# A helical minibinder against a secreted protein

A tryptophan, with its broad indole ring, sits in a loop at one edge of the site studied here. The target is a secreted protein, or possibly one domain of it, and the binder is a helical miniprotein of 86 residues. All structures and effects on binding described here are computed predictions, not laboratory measurements.

Target sequence: MNHGEHNHHHHHHAKSELKTDVTYDNGKIMIKLEDNNGAPPELAVQHEKEMHFIIISNDLEEYYHLHPVKEKHGLYSVNQVLSNGTYQAFVDITPENKEYQIKPNTLQVGTGETRKVSLGEKDNWTKERGGKTVTLHPVDAMVGEEVPLVFDTQGEKSDPYLGALGHVVIIDENVEHYIHVHPETEVTTTFNAHFQTPGMYKIWAEFKFGENVEVYPFIIEVKE

Starting binder: QLDELWRENSRRILEKLAEFVARALEKVGPKLSPGMRERLEAAYAEVLRLLEADDAGRASAEELEDVKRRAFRALYEAREERRRRQ

Backbone model:
Amino acid sequence: MNHGEHNHHHHHHAKSELKTDVTYDNGKIMIKLEDNNGAPPELAVQHEKEMHFIIISNDLEEYYHLHPVKEKHGLYSVNQVLSNGTYQAFVDITPENKEYQIKPNTLQVGTGETRKVSLGEKDNWTKERGGKTVTLHPVDAMVGEEVPLVFDTQGEKSDPYLGALGHVVIIDENVEHYIHVHPETEVTTTFNAHFQTPGMYKIWAEFKFGENVEVYPFIIEVKE
Amino acid sequence: QLDELWRENSRRILEKLAEFVARALEKVGPKLSPGMRERLEAAYAEVLRLLEADDAGRASAEELEDVKRRAFRALYEAREERRRRQ
């Protein structure tokens, strides 16, 4: 997303012309899309898929990145068993010729609640999963600026995944503001983000090594 | 092949590291201990030398990885020292 802008400084608030309805039933998730007239939208392909579907537990400890199958125009499904708790689901799509703002869809699984948490300021800029280490370069992130998120896989070569060398999802600690992140190029592990509000954010950086996609979580503070 | 793609990515990361280290020296350098500032300056010089060597076709993939790791560590340590002194 290019800027031009933000909340109360001549920024352009696109009102969402699309509604999402997400339901969970015993491991099956249905996602229904309707415009303001009740009609299903046409979707562009972004990052090799019409839909990226992100599920995050309220406490930011569980993260799922899924690619639902189109059942029919405006209706998608995916199988994912979730533990009891409260989740926020994000439907990441690019409707053709319609304004759309990604908002959380609350999913309650069972009777247990998962409470939202405050993220700590201290985090480790180096993470290891499955013997593969990824670092995020320290950066001072500020609202209104392009923030380069530079990841280094430490000599382990990631395979192309979703049209780039990795994929990045960012959400604020309240699990409300989904940040669109784009690779700098298809041949780099640098991703550019723009933040509209200050606060604590969690980053999930995904890198494919062979057949496996590993997910590396990081925490950053975005300042005014 | 994958090796060439990855070498290009490593080169871009080194370029970003040079930018990040230069900015750190400018913005927080005066507030760092002399030893930490010296290490950060040395890391910056090392990255620039490697980028020049790479331009001349004289940098190995192993050198690219080693310098990236050292520059990252210097940048991280400078950030941690600054945080502790506040």

Below, residues numbered above 120 belong to the target and all others to the binder. At the start, binder helix 1 runs from Lys157 past Thr189 to Val150 and His137. Helix 3 reaches from Asp152 to the tryptophan, Trp125. Each trial alters the best design so far and is compared with it.

## Trial 1: isoleucine 13 to valine, leucine 17 to arginine

In helix 1, Ile13 rests against the target's Val150 and Asp152, and Leu17 against His137. Changing both is expected to hurt greatly, and the starting design stays. The variant has no reliable placement on the target. Valine may fill its space less well, or arginine may put charge where it is poorly accommodated.

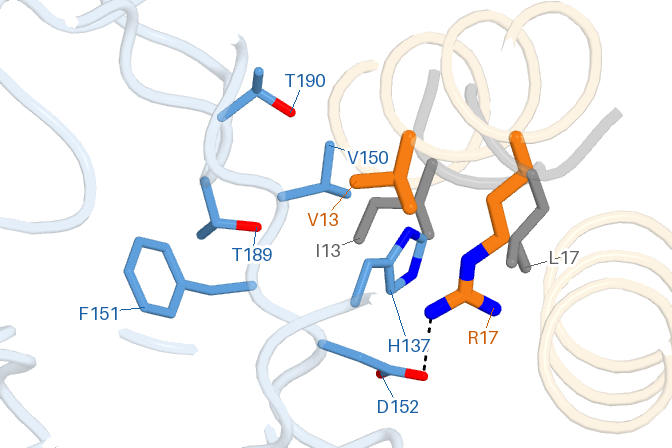
Isoleucine 13 to valine and leucine 17 to arginine, with old side chains gray, new ones orange, and target residues including His137, Val150 and Asp152 blue. Dashes in these pictures mark polar contacts in a single prediction; the discussion ignores those that don't recur across predictions.

## Trial 2: asparagine 9 to tryptophan, arginine 83 to glutamate

Asn9 in helix 1 touches Leu165 and hydrogen-bonds to Thr188 and Thr189, while Arg83 in helix 3 has no stable partner. The variant underperforms badly in silico and is dropped. Its binding mode is uncertain, but a bulky indole probably cannot replace a small amide that both donates and accepts hydrogen bonds.

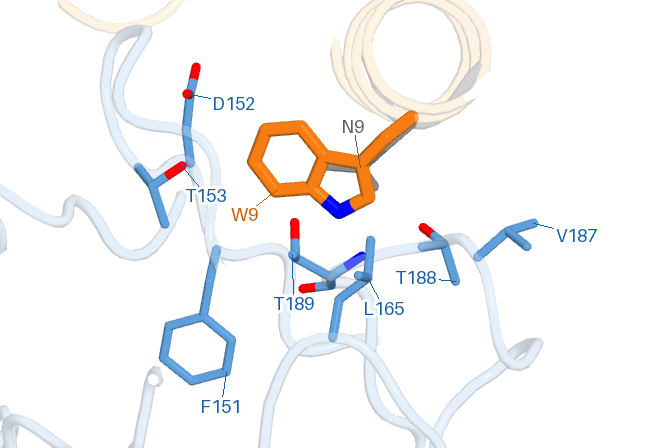
Asparagine 9 to tryptophan, laid onto the earlier design's pose, near Thr188 and Thr189.

## Trial 3: glutamate 65 to tyrosine, phenylalanine 72 to lysine, arginine 79 to glutamate

Along helix 3, Glu65 bonds to the Gly155 backbone near Asp152, and Phe72 lies against Trp125, Thr135, His137 and Pro138. Arg79 meets Trp125 and Pro138 and pairs with Asp140. These changes are expected to hurt severely, and none is kept. No dependable pose emerges. Losing the aromatic ring and reversing the charge facing Asp140 are both plausible causes.

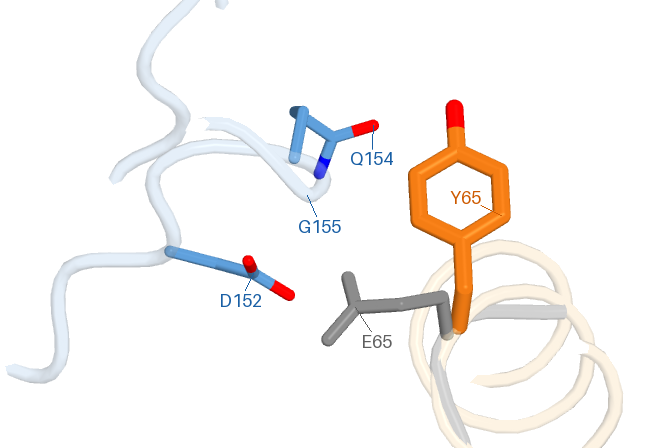
Glutamate 65 to tyrosine, laid onto the earlier design's pose, near Asp152, Gln154 and Gly155.

## Trial 4: lysine 16 to tyrosine, leucine 17 to glutamine

Lys16 in helix 1 touches Val150 and forms a salt bridge with Glu184, while Leu17 meets His137. This variant outperforms the start in silico and becomes the best design so far. Tyr16 spans His137, Pro148 and Val150, Gln17 stays against His137, and Phe20 exchanges Pro148 and Val150 for Asp140. The ring's broad packing may outweigh the lost salt bridge, although glutamine could also contribute.

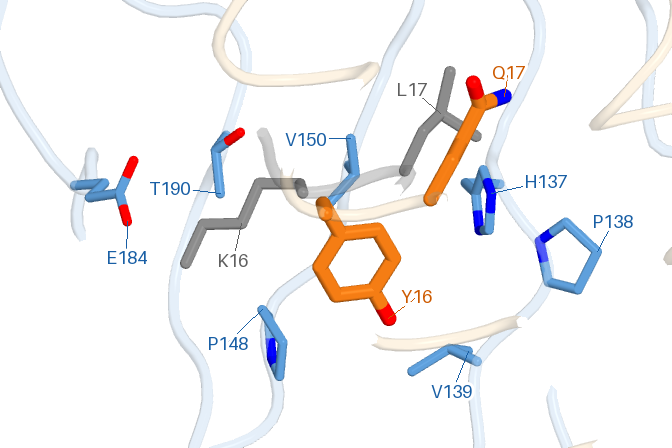
Lysine 16 to tyrosine and leucine 17 to glutamine, with His137, Pro148, Val150 and Glu184.

## Trial 5: tyrosine 44 to arginine, aspartate 66 to alanine

Neither Tyr44 in helix 2 nor Asp66 in helix 3 consistently touches the target. Their replacement is expected to help, and both changes carry forward. The new residues also stay clear of it. Elsewhere, Gln17 gains a hydrogen bond to His137, Arg12 reaches Thr188 and Leu75 reaches Pro138, while Phe20 leaves His137. The effect seems indirect, perhaps a resettling of the helices.

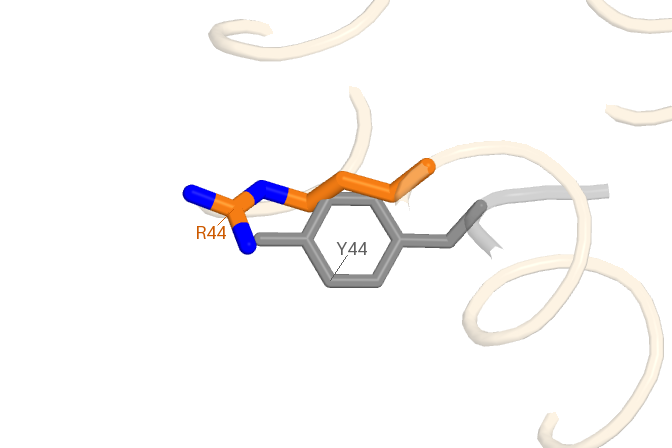
Tyrosine 44 to arginine, with no target residue close enough to draw.

## Trial 6: leucine 50 to isoleucine, arginine 69 to phenylalanine

Leu50 in helix 2 lacks a target partner, whereas Arg69 in helix 3 hydrogen-bonds to the Gln154 backbone. In silico the pair underperforms and is set aside. Ile50 stays off the target, Phe69 only grazes Gln154, and Tyr16 loses Pro148. A phenyl ring cannot donate arginine's hydrogen bond, which may explain part of the decline.

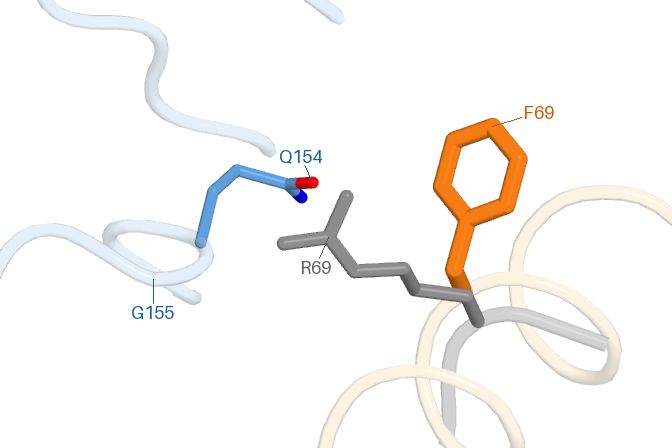
Arginine 69 to phenylalanine, beside Gln154 and Gly155.

## Trial 7: tryptophan 6 to alanine, tyrosine 76 to tryptophan

Trp6 in helix 1 covers Lys157, Ser158, Leu165 and Thr189, and Tyr76 in helix 3 leans on Trp125. The exchange is expected to hurt greatly and is discarded. Trp76 contacts Asp123, Trp125 and Pro138, but Ala6 merely brushes Gly155, and the salt bridge from Asp3 to Lys157 disappears. Extra contact at one end apparently cannot repay a lost anchor at the other.

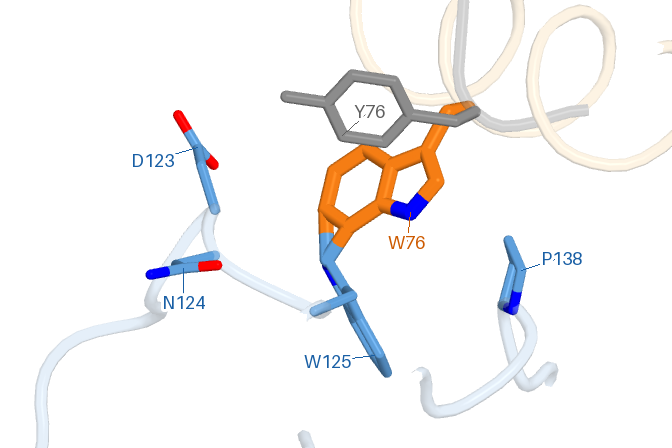
Tyrosine 76 to tryptophan, with Asp123, Trp125 and Pro138.

## Trial 8: phenylalanine 20 to tyrosine, glutamate 65 to aspartate

Phe20 in helix 1 lies along Pro138, Val139 and Asp140, while Glu65 sits near the similarly charged Asp152. The variant underperforms by a wide margin in silico and is rejected. Tyr20 touches His137 and Pro138, Asp65 remains near Asp152, and Arg12 and Leu75 lose Thr188 and Pro138 respectively. The added hydroxyl may displace the ring, while the shorter acid leaves the repulsion unresolved.

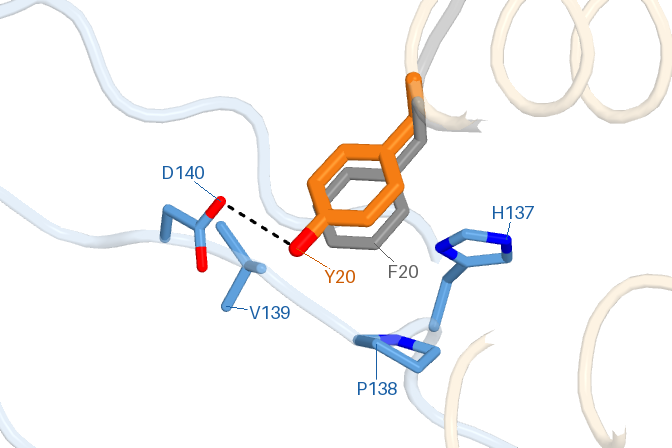
Phenylalanine 20 to tyrosine, with His137, Pro138, Val139 and Asp140.

## Trial 9: serine 10 to asparagine, leucine 50 to isoleucine, arginine 69 to phenylalanine

Ser10 in helix 1 and Leu50 make no lasting target contact, and Arg69 bonds to the Gln154 backbone. Together the changes are expected to hurt, so none is retained. Asn10 and Ile50 find no partner, and Phe69 again skims Gln154. Among other shifts, Asn9 gains a bond to Thr188 as Gln17 loses its bond to His137. Asn10 evidently does not rescue the pair from trial 6.

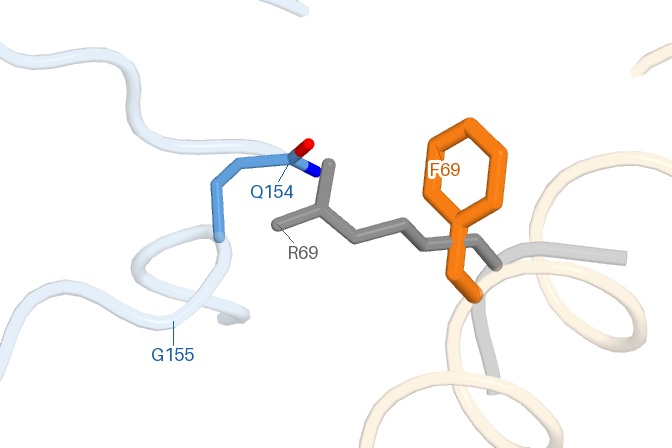
Arginine 69 to phenylalanine in this variant, near Gln154 and Gly155.

## Trial 10: tyrosine 16 to serine, phenylalanine 72 to isoleucine

Tyr16 covers His137, Pro148 and Val150 and bonds to the Pro138 backbone. Phe72 meets Thr135, His137 and Pro138. Without these rings the design underperforms severely in silico, so both stay. Ser16 reaches only Val150, Ile72 loses Thr135, and Gln17 no longer bonds to His137. The smaller side chains probably leave the surface around this histidine poorly covered.

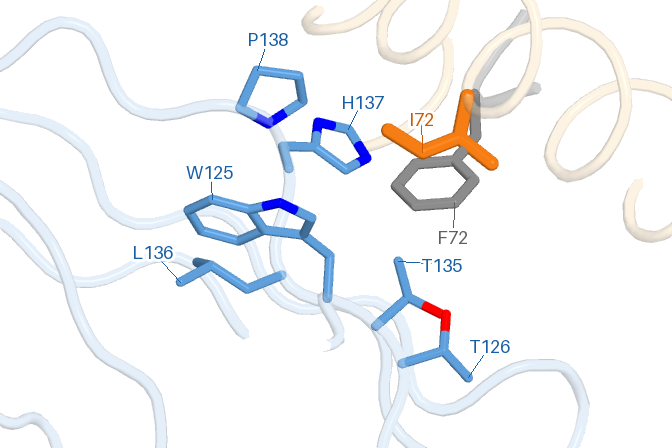
Phenylalanine 72 to isoleucine, with Trp125, Thr135, His137 and Pro138.

## Trial 11: asparagine 9 to threonine, arginine 79 to leucine

Asn9 bonds to both the side chain and backbone of Thr189. Arg79 lies against Trp125 and Pro138 and bonds to the Val139 backbone. Replacing them is expected to hurt greatly, and neither change survives. Thr9 still touches Thr188 and Thr189 but bonds to the Val187 backbone instead, while Leu79 retains only Pro138. Both replacements seem too short for the original interactions.

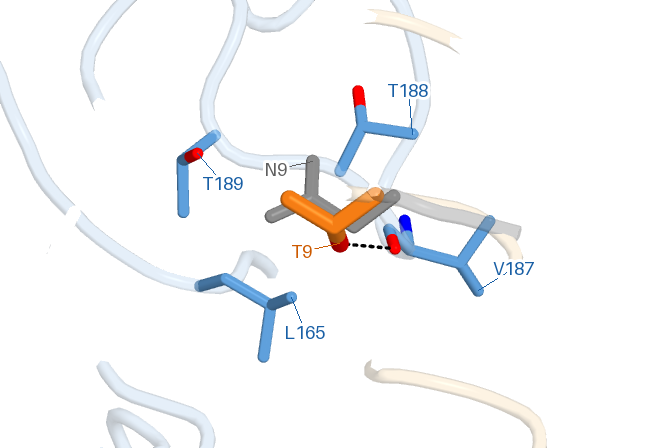
Asparagine 9 to threonine, with Val187, Thr188 and Thr189.

## Trial 12: tyrosine 16 to arginine, glutamine 17 to isoleucine

Tyr16 spans His137, Pro148 and Val150 and bonds to the Pro138 backbone, while Gln17 bonds to His137. In silico this variant falls far short, underperforming the best design so far, which stands. Arg16 keeps Pro148 and Val150 and pairs with Glu184, and Ile17 touches His137, but both hydrogen bonds vanish. As with lysine, a salt bridge from position 16 appears a poor substitute for engaging the His137 loop.

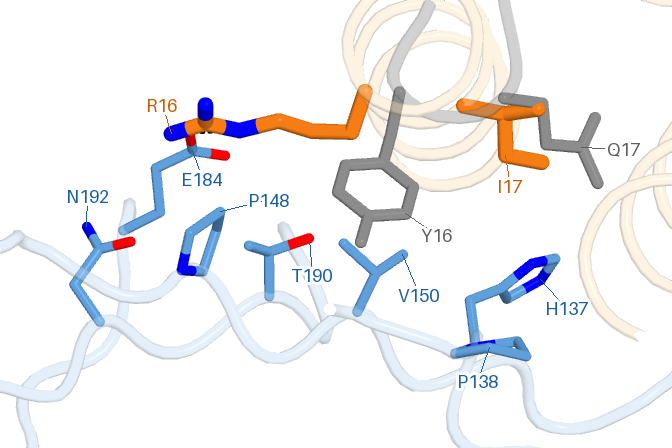
Tyrosine 16 to arginine and glutamine 17 to isoleucine, with His137, Pro148, Val150 and Glu184.

## Trial 13: glutamate 65 to aspartate, phenylalanine 72 to leucine

Glu65 is close to Asp152, and Phe72 rests on Thr135, His137 and Pro138. The pair is expected to hurt and is not adopted. Asp65 still faces a like charge, Leu72 trades Pro138 for Asp152, and several helix 1 contacts rearrange. Leucine preserves hydrophobicity but may fit this surface less well than a flat ring, though the aspartate could share the blame.

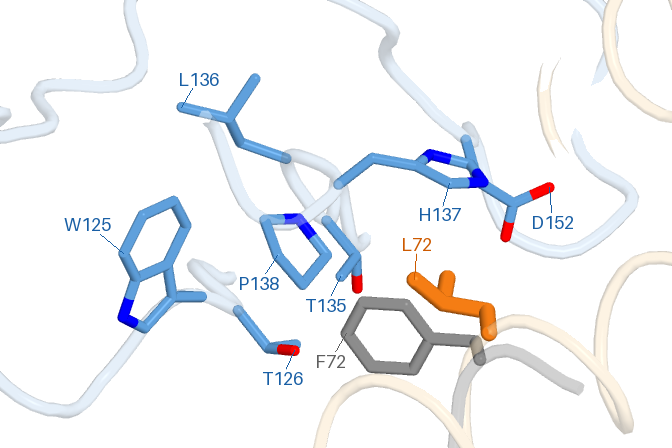
Phenylalanine 72 to leucine, with Thr135, His137, Pro138 and Asp152.

## Trial 14: valine 21 to alanine, alanine 61 to proline, arginine 73 to glutamate

Val21 in helix 1 and Ala61 and Arg73 in helix 3 have no persistent target contacts. The variant outperforms the best design so far in silico and replaces it. The new residues are likewise unengaged, while Arg12 gains Thr190 and Phe72 loses Pro138. These contacts do not explain the result, which may reflect an effect on the binder's own fold.

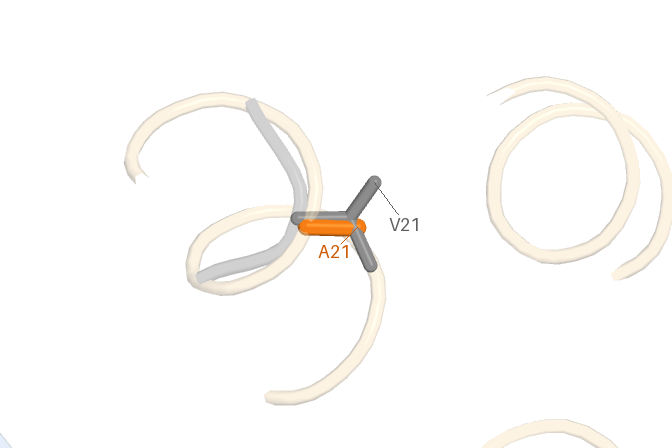
Valine 21 to alanine, with no target residue near enough to show.

## Trial 15: asparagine 9 to glutamine, arginine 79 to aspartate

Asn9 touches Thr188 and bonds to the side chain and backbone of Thr189, while Arg79 lies on Trp125 and Pro138. The changes are expected to hurt and are left behind. Gln9 bonds to Thr189 but loses its backbone and Thr188. Asp79 keeps only Pro138, although Lys27 gains a salt bridge with Asp140. The longer amide probably fits less precisely, and aspartate lacks arginine's reach.

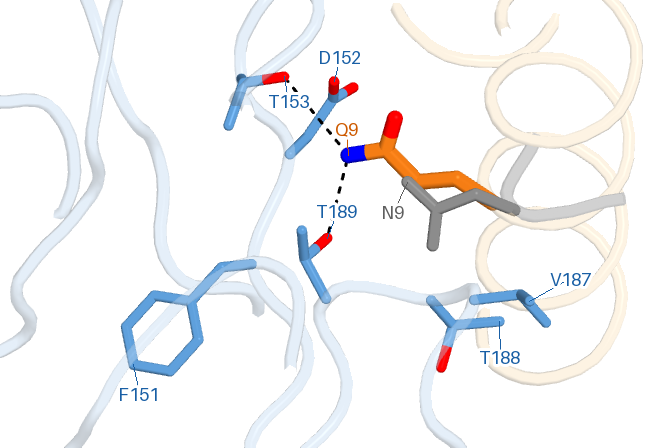
Asparagine 9 to glutamine, with Val187, Thr188 and Thr189.

## Trial 16: arginine 12 to alanine, phenylalanine 20 to isoleucine

Arg12 in helix 1 pairs with Glu184 and lies along Thr188 and Thr190, while Phe20 covers Pro138 and Val139. The resulting design underperforms in silico and is dropped. Ala12 scarcely reaches Thr188, Ile20 has no stable contact, and Tyr16 loses its bond to the Pro138 backbone. The missing salt bridge and the reduced packing may both matter.

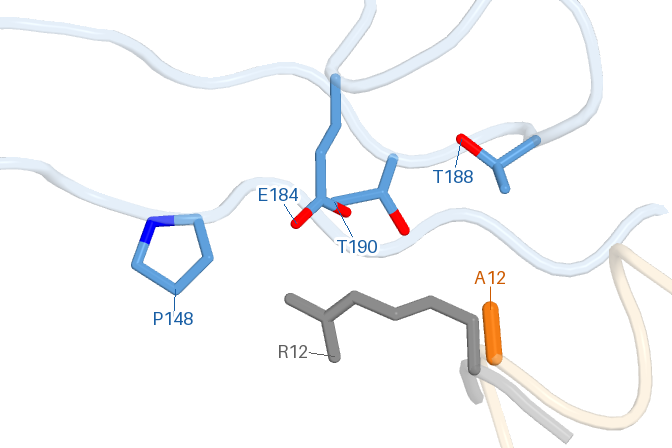
Arginine 12 to alanine, with Glu184, Thr188 and Thr190.

## What this target wants from a binder

The overall best design comes from trial 14 and greatly outperforms the start in silico. It carries Tyr16 and Gln17 from trial 4, Arg44 and Ala66 from trial 5, and Ala21, Pro61 and Glu73 from trial 14.

Final binder: QLDELWRENSRRILEYQAEFAARALEKVGPKLSPGMRERLEAARAEVLRLLEADDAGRASPEELEAVKRRAFEALYEAREERRRRQ

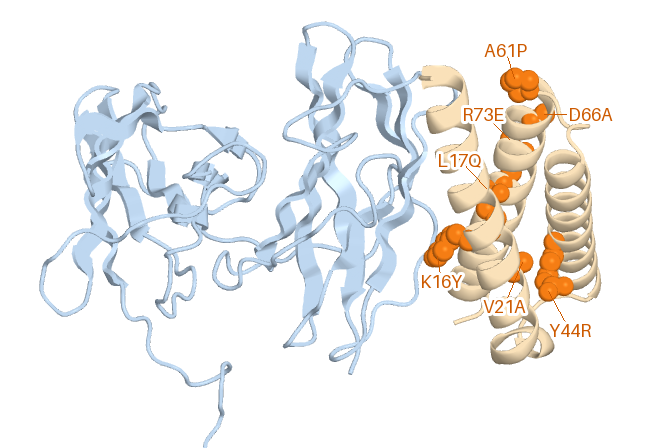
The final complex, with the target pale blue, the binder pale orange and side chains that differ from the start as orange spheres.

The predictions favor aromatic rings around the target's His137 loop, supplied by Tyr16, Phe20 and Phe72, with the neutral amide of Gln17 bonding to the histidine. Earlier in helix 1, they favor a large ring at position 6 against Lys157, asparagine at 9 for Thr189, and arginine at 12 for Glu184. In helix 3, they favor keeping arginine at 69 and at 79, where it joins Tyr76 against Trp125.

They disfavor shrinking the rings, resizing Asn9, placing positive charge at 16, 17 or 72, and placing an acid at 79. Positions outside the interface also merit exploration. Because every trial combines changes, each preference for a single position remains an inference.